A nanobody against a universal stress protein from Carboxydocella

Our starting design is a nanobody that sits across two helix ends, and the loops that follow them, on a nucleotide-binding UspA-family universal stress protein from Carboxydocella. All the structures and binding outcomes here are computer predictions, not measurements.

The target's sequence is: MKKILVAVDGSRHSDKALKAVKDLLRLNDSLAITVLYVIDIPNNVLAHQAGEISPAVFEEQARINAETVLARARDFFRIDGFEVQTLSKYGHPATVICKVAEYEGYDMIVVGSRGLGAVKGLFMGSISSKVAHLAPCPVLIVK

The starting nanobody is: QVQLQESGGGLVQPGGSLRLSCAASGTTISSLIIGWYRQAPGKERELVASILRSGRIFYAESVEGRFTISRDNVKNTLYLQMNSLKPEDTAMYYCRDTITDSWGQGTQVTVSS

Predicted starting complex, target first:
Amino acid sequence: MKKILVAVDGSRHSDKALKAVKDLLRLNDSLAITVLYVIDIPNNVLAHQAGEISPAVFEEQARINAETVLARARDFFRIDGFEVQTLSKYGHPATVICKVAEYEGYDMIVVGSRGLGAVKGLFMGSISSKVAHLAPCPVLIVK
Amino acid sequence: QVQLQESGGGLVQPGGSLRLSCAASGTTISSLIIGWYRQAPGKERELVASILRSGRIFYAESVEGRFTISRDNVKNTLYLQMNSLKPEDTAMYYCRDTITDSWGQGTQVTVSS
């Protein structure tokens, strides 16, 4: 059986990655799917929040967002009769994605790409490029 | 071209049982990703139970332990055995083949006290 790790962040590009994985399931419904959300809370964001919102409240909001994204991903699969596993982890996205794939023995990583076309400030390929370089297994980058 | 026909709906008292059938034609049922969906008035259509080509089965949490999905490859038919029925199970029930996105016309299940 093939184990597939799909990384999501709630963006339109990660939604395309989910769609690609669902298409793979339609071809081979023996695939075991895990949807991973990486919670990345920069230290400087926590410092900026100290005067207005406690770091604990900010972290709770980030955790709720992760749960919301993962719940929507699970529902996306369930509407077509598929069950998937969901997972959230703290850390740098590319590092966490590659370590989870290695230590849990995934056969493929699926990630979305982010274009720099009309979306300013969005760095195309930063996370996906690092994942492709460091991954212990094949990487499918969905555009 | 896959065609699906549901039957077995009806009016039943709370705590009662019904068995829904979905006759498939145009292909063998074992080659499908097929399941039961339901839609209550004013609500979105939701998955009730599914069976994959691999034989893996998924149930919605609201029906687990009360409903049983099965397929009969000889009769080319999908079944839903519904036990311990509740008023909230009242809905139009559809079978669906996910591969071709084919739906039946539905069968009404009404659970009233």

We number each chain sequentially, with no antibody scheme. The binder's Ile33 and Leu52 lie against target Asp29 and Phe82, while its Arg53 forms a salt bridge with Asp29. Binder Tyr37, Leu47, Ser50 and Phe58 meet the target stretch from Arg78 to Glu83, and from CDR3, Arg96 and Thr98 reach target Asp80. Each trial mutates the best design so far, which we call the template.

We begin with Ser54→Ile, in CDR2. Compared with the template, this binder shows a gain in predicted affinity. The serine hydrogen-bonds through its backbone to target Asp29, whereas isoleucine rests against both Asp29 and Ser30. That added packing seems to outweigh contacts lost elsewhere with target Ile79 and Gly81. We carry Ile54 forward.

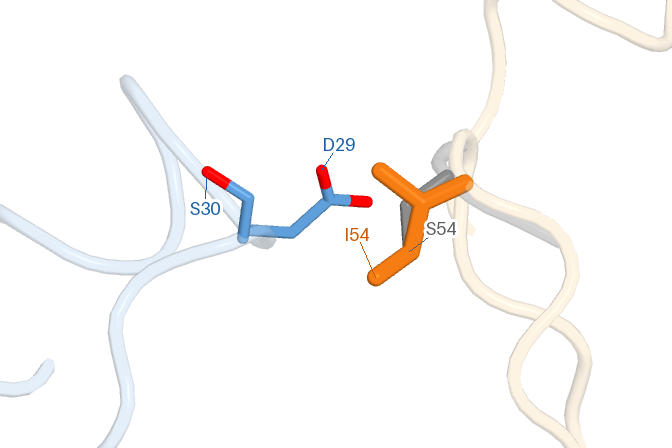
Ser54→Ile beside target Asp29 and Ser30, with the old side chain in gray, the new one in orange and the target's residues in blue. The close-ups each come from a single predicted structure, whose polar contacts are dashed; a bond that most other predictions lack is treated as absent in the text.

Next door we try Arg53→Met, and the predicted effect on binding is strongly detrimental. Arginine pairs its charge with target Asp29 and hydrogen-bonds to the backbone of target Arg26 and Leu27. Methionine has neither the charge nor the side-chain donors, which probably explains why this binder cannot be placed reliably. Arg53 stays.

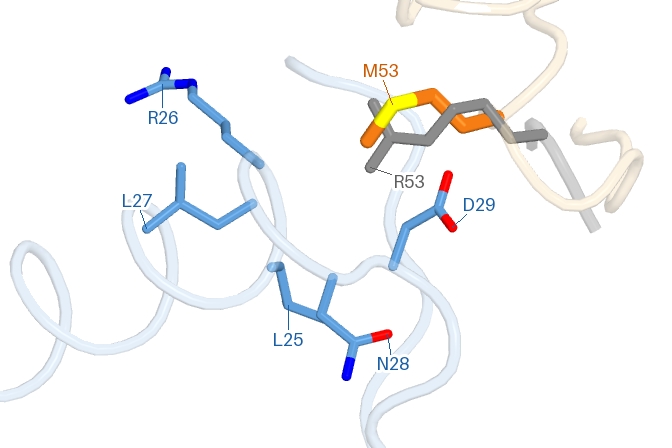
Arg53→Met with the target stretch from Leu25 to Asp29.

The binder with Arg96→Lys, in CDR3, roughly matches the template in predicted binding. Lysine keeps the salt bridge to target Asp80, so the positive charge may matter more than which residue supplies it. Elsewhere, packing against target Ile79 and Gly81 increases, while a hydrogen bond to target Leu27 goes. We keep Arg96.

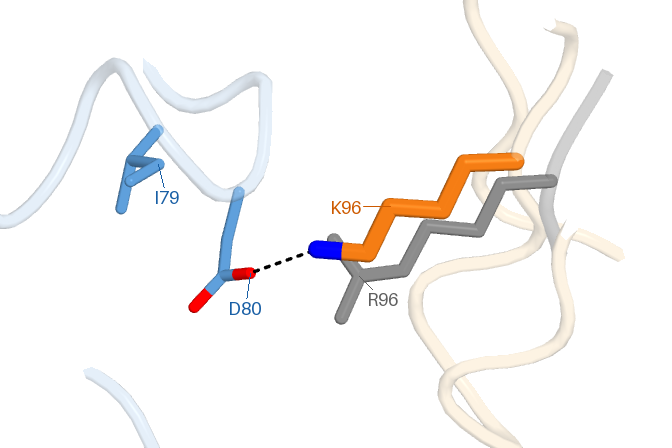
Arg96→Lys next to target Ile79 and Asp80.

Now take Thr28→Ser + Ile33→Leu + Ile54→Ser. Against the template, this binder shows a loss of predicted affinity. Binder position 28 makes no lasting contact either way, and Leu33 still meets target Asp29 and Phe82. Ser54 trades packing against Asp29 for a backbone hydrogen bond, and binder Arg56 gains bonds to the target backbone. Undoing the earlier gain at 54 is a plausible cause, but we cannot separate the mutations, and none is kept.

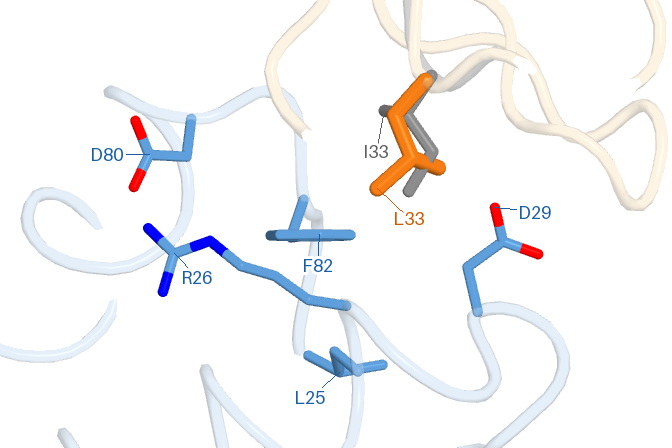
Ile33→Leu among target Leu25, Arg26, Asp29, Asp80 and Phe82.

The computed effect of Thr98→Val, in CDR3, is favorable. Both residues lie against target Asp80, and their shapes are nearly the same, with a methyl replacing a hydroxyl. Perhaps a nonpolar group is cheaper to bury here. The contacts themselves do not explain the gain, since the only change is a lost hydrogen bond from binder Ser50 to target Gly81. Val98 joins the template.

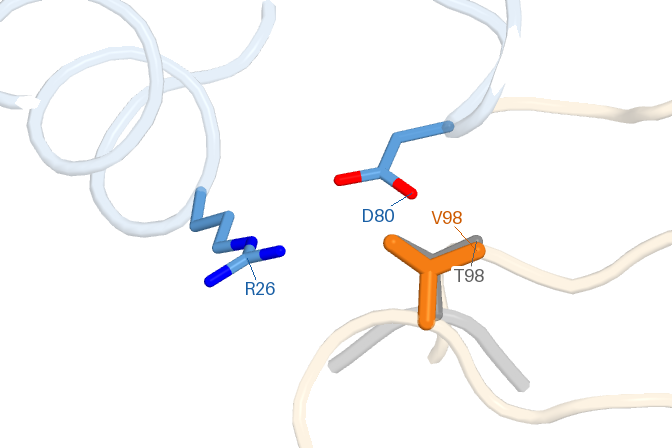
Thr98→Val beside target Arg26 and Asp80.

The binder with Arg53→Gly is predicted to underperform the template by a wide margin. Glycine removes the whole side chain that links target Asp29 with the helix end at Arg26 and Leu27, and no dependable binding arrangement emerges. Together with the methionine result, this suggests that the site needs arginine's charged, hydrogen-bonding tip. The template stands.

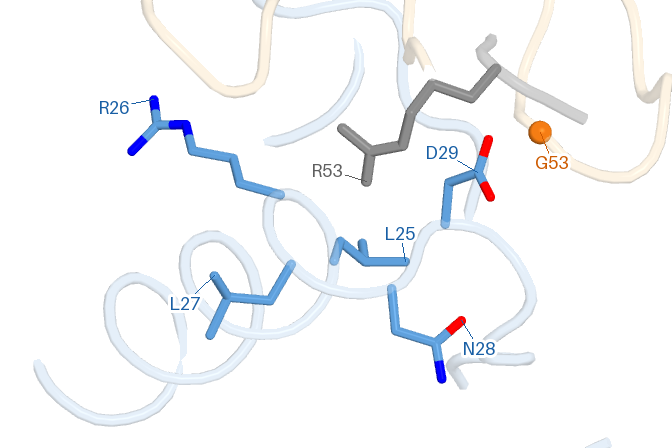
Arg53→Gly with target Leu25, Arg26, Leu27, Asn28 and Asp29.

With Ser50→Gly, in CDR2, the binder shows a large loss of predicted affinity relative to the template. Its position on the target becomes uncertain, although the serine only grazes target Gly81. So faint a contact does not explain the loss. Glycine may loosen the strand that supports CDR2, but that is conjecture. We retain Ser50.

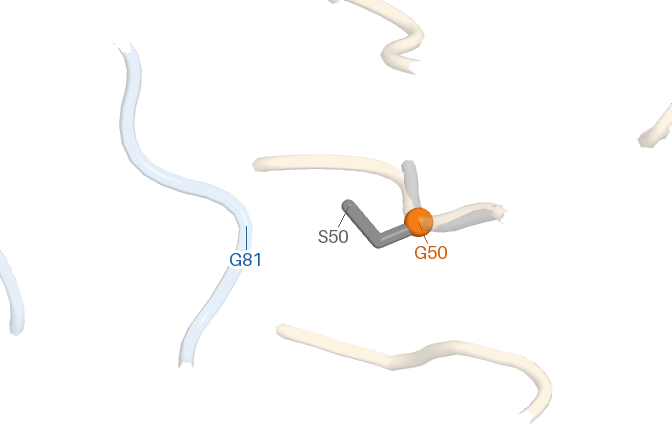
Ser50→Gly near target Gly81, with the variant laid onto the template's pose.

In CDR1, the modelled effect of Ile33→Val is detrimental. Isoleucine spans target Asp29 and Phe82, one in each loop. Valine, a carbon shorter, keeps Phe82 but loses Asp29. This position apparently needs enough reach to touch both loops, and Ile33 remains.

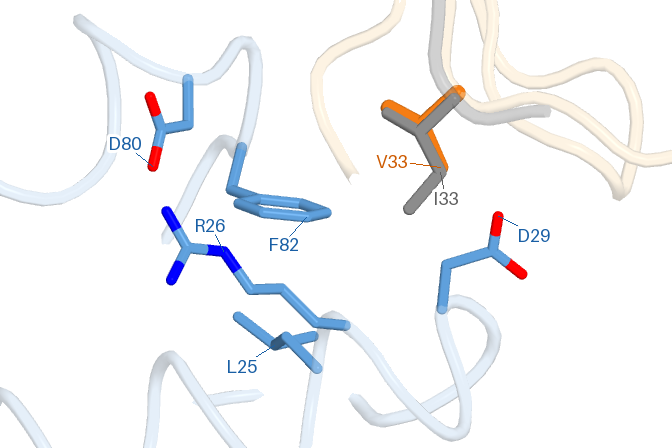
Ile33→Val amid target residues including Asp29 and Phe82.

The binder with Leu52→Tyr + Arg56→His + Phe58→Val, all in CDR2, is predicted to outbind the template. Tyr52 preserves the packing against target Asp29 and Phe82 and adds a hydrogen bond to the backbone of target Glu83. Val58 still touches Glu83 but gives up target Arg78, and neither residue at 56 holds a steady contact. Binder Leu47 and Ser50 also settle back against target Gly81. The new bond is an attractive explanation, though this trial alone cannot assign credit. All three mutations go forward.

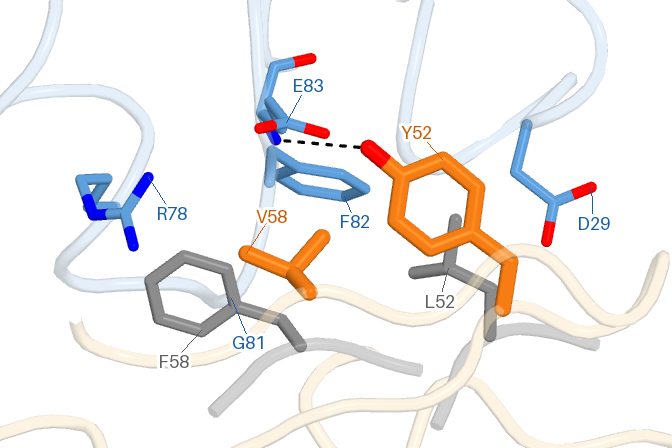
Leu52→Tyr + Phe58→Val with target Asp29, Arg78, Gly81, Phe82 and Glu83.

Compared with this new template, the binder carrying Tyr52→Val shows a large drop in computed affinity. Valine still touches target Asp29 and Phe82, but the bond to Glu83 disappears, as do the contacts of binder Leu47 and Ser50 with target Gly81. Tyrosine may therefore help seat that whole target loop. We keep it.

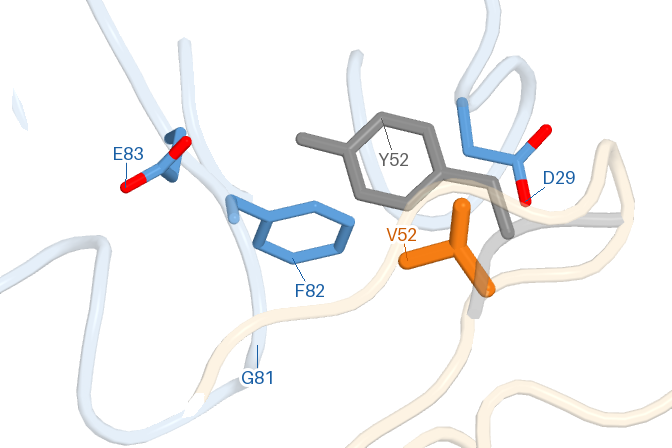
Tyr52→Val facing target Asp29, Gly81, Phe82 and Glu83.

The predicted effect of Tyr52→Phe is severely detrimental. Phenylalanine keeps the ring and lacks only the hydroxyl, yet no trustworthy placement is found. This points to the hydroxyl, and presumably its bond to the target's Glu83 backbone. Leucine did hold a pose earlier, with different neighbors at 56 and 58, so the dependence may be particular to this template. Tyr52 stays.

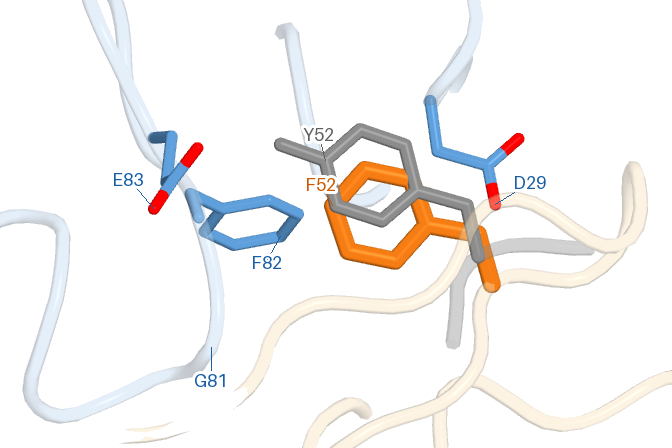
Tyr52→Phe facing target Asp29, Gly81, Phe82 and Glu83.

The binder with Ile54→Phe + Val98→Met + Ile99→Thr is expected to underperform the template. Phe54 still meets target Asp29 and Ser30, and Met98 still meets target Asp80, so their extra bulk finds no new partners. Thr99 loses the contact that isoleucine makes with target Arg26, and binder Arg53 loses its bond to target Leu27. Any of these changes could contribute, and we set the combination aside.

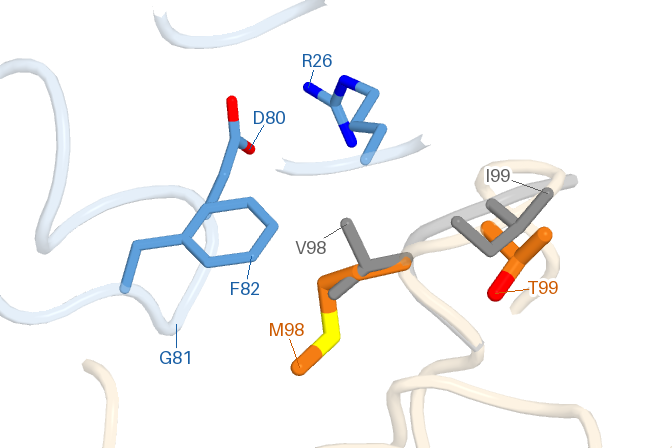
Val98→Met + Ile99→Thr near target Arg26, Asp80, Gly81 and Phe82.

The binder carrying Ile54→Thr shows essentially no change in predicted affinity from the template. Threonine lies against target Asp29 and Ser30 just as isoleucine does. Both branch at the beta carbon, unlike the original serine, so shape may count for more here than being wholly nonpolar. The template keeps Ile54.

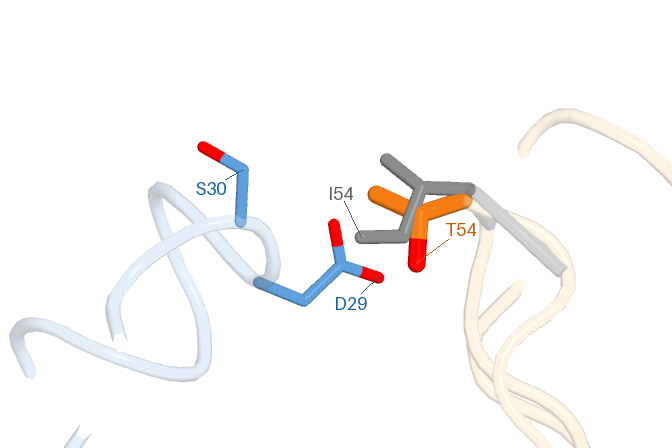
Ile54→Thr beside target Asp29 and Ser30.

For Ile33→Trp, the computed effect on binding is strongly detrimental. Isoleucine fits against target Asp29 and Phe82, but with tryptophan the binder finds no convincing seat. The likely reason is that the large indole ring crowds the place where the two target loops meet the binder. Ile33 is retained.

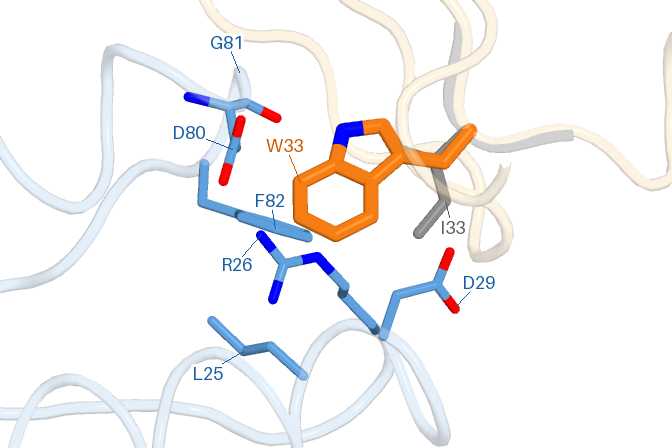
Ile33→Trp laid onto the template's pose, among target residues including Arg26, Asp29, Asp80 and Phe82.

The binder with Tyr59→Val, in CDR2, is predicted to be about level with the template. Tyr59 hydrogen-bonds to target Arg78 through its own backbone, while valine only brushes that residue. Neither the ring nor this bond seems to contribute much. We leave Tyr59 in place.

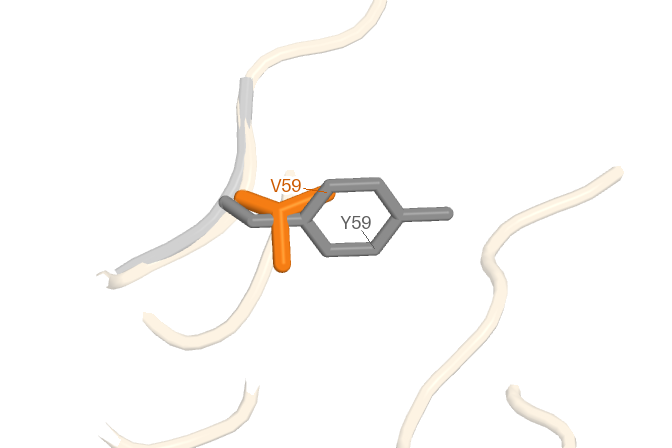
Tyr59→Val, with no target residue close enough to be drawn.

With Val98→Ile, the binder shows about the same modelled affinity as the template. Either side chain rests against target Asp80, and the added carbon picks up no other partner. There appears to be room for a slightly larger branched residue, but no reward for it. Val98 stays.

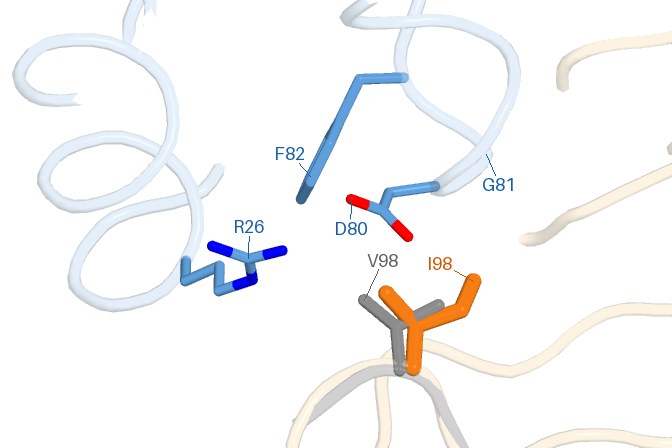
Val98→Ile near target Arg26, Asp80, Gly81 and Phe82.

The predicted effect of Ile54→Asn is detrimental. Asparagine makes only glancing contact with target Asp29 and Ser30. Binder Arg53 also loses its bond to target Leu27, and binder Ile99 its contact with target Arg26. Since polar threonine is tolerated, the missing beta branch is a likelier cause than polarity alone. We keep Ile54.

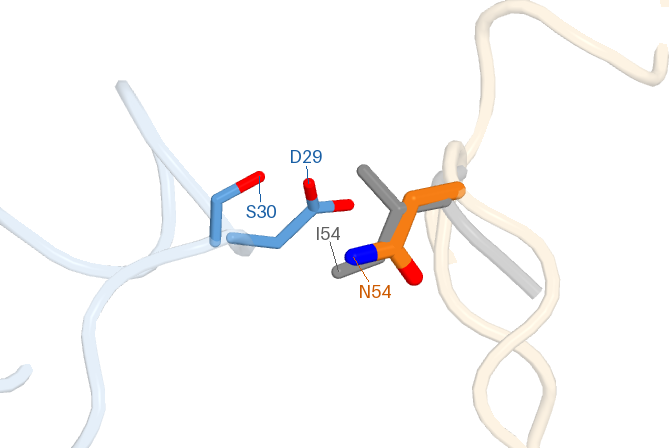
Ile54→Asn beside target Asp29 and Ser30.

The best design overall thus carries Leu52→Tyr + Ser54→Ile + Arg56→His + Phe58→Val + Thr98→Val. It is predicted to bind far better than the starting nanobody, and its interface is modelled with confidence.

Its sequence is: QVQLQESGGGLVQPGGSLRLSCAASGTTISSLIIGWYRQAPGKERELVASIYRIGHIVYAESVEGRFTISRDNVKNTLYLQMNSLKPEDTAMYYCRDVITDSWGQGTQVTVSS

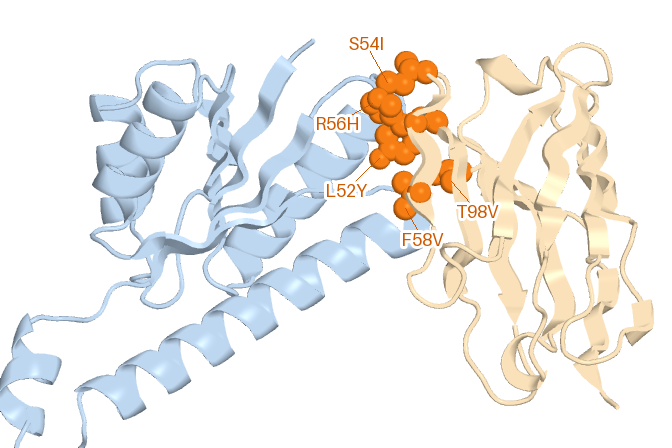
The whole final complex, with the target in pale blue, the binder in pale orange and the side chains that differ from the start as orange spheres.

So what does this target want? The predictions favor a binder that pairs positive charges with its two aspartates and hydrogen-bonds to the exposed backbone around them. That means arginine at binder position 53 for target Asp29, and arginine or lysine at 96 for target Asp80. It also means tyrosine at 52, lying against target Phe82 and reaching the Glu83 backbone, and serine at 50 beside target Gly81.

Around those polar anchors, the predictions favor compact, beta-branched side chains on the binder: isoleucine at 33, isoleucine or threonine at 54, and valine or isoleucine at 98. Position 59 looks more forgiving. They argue against stripping the charge from 53 or the hydroxyl from 52, against glycine at 50, against serine or asparagine at 54, and against either shortening or greatly enlarging the side chain at 33.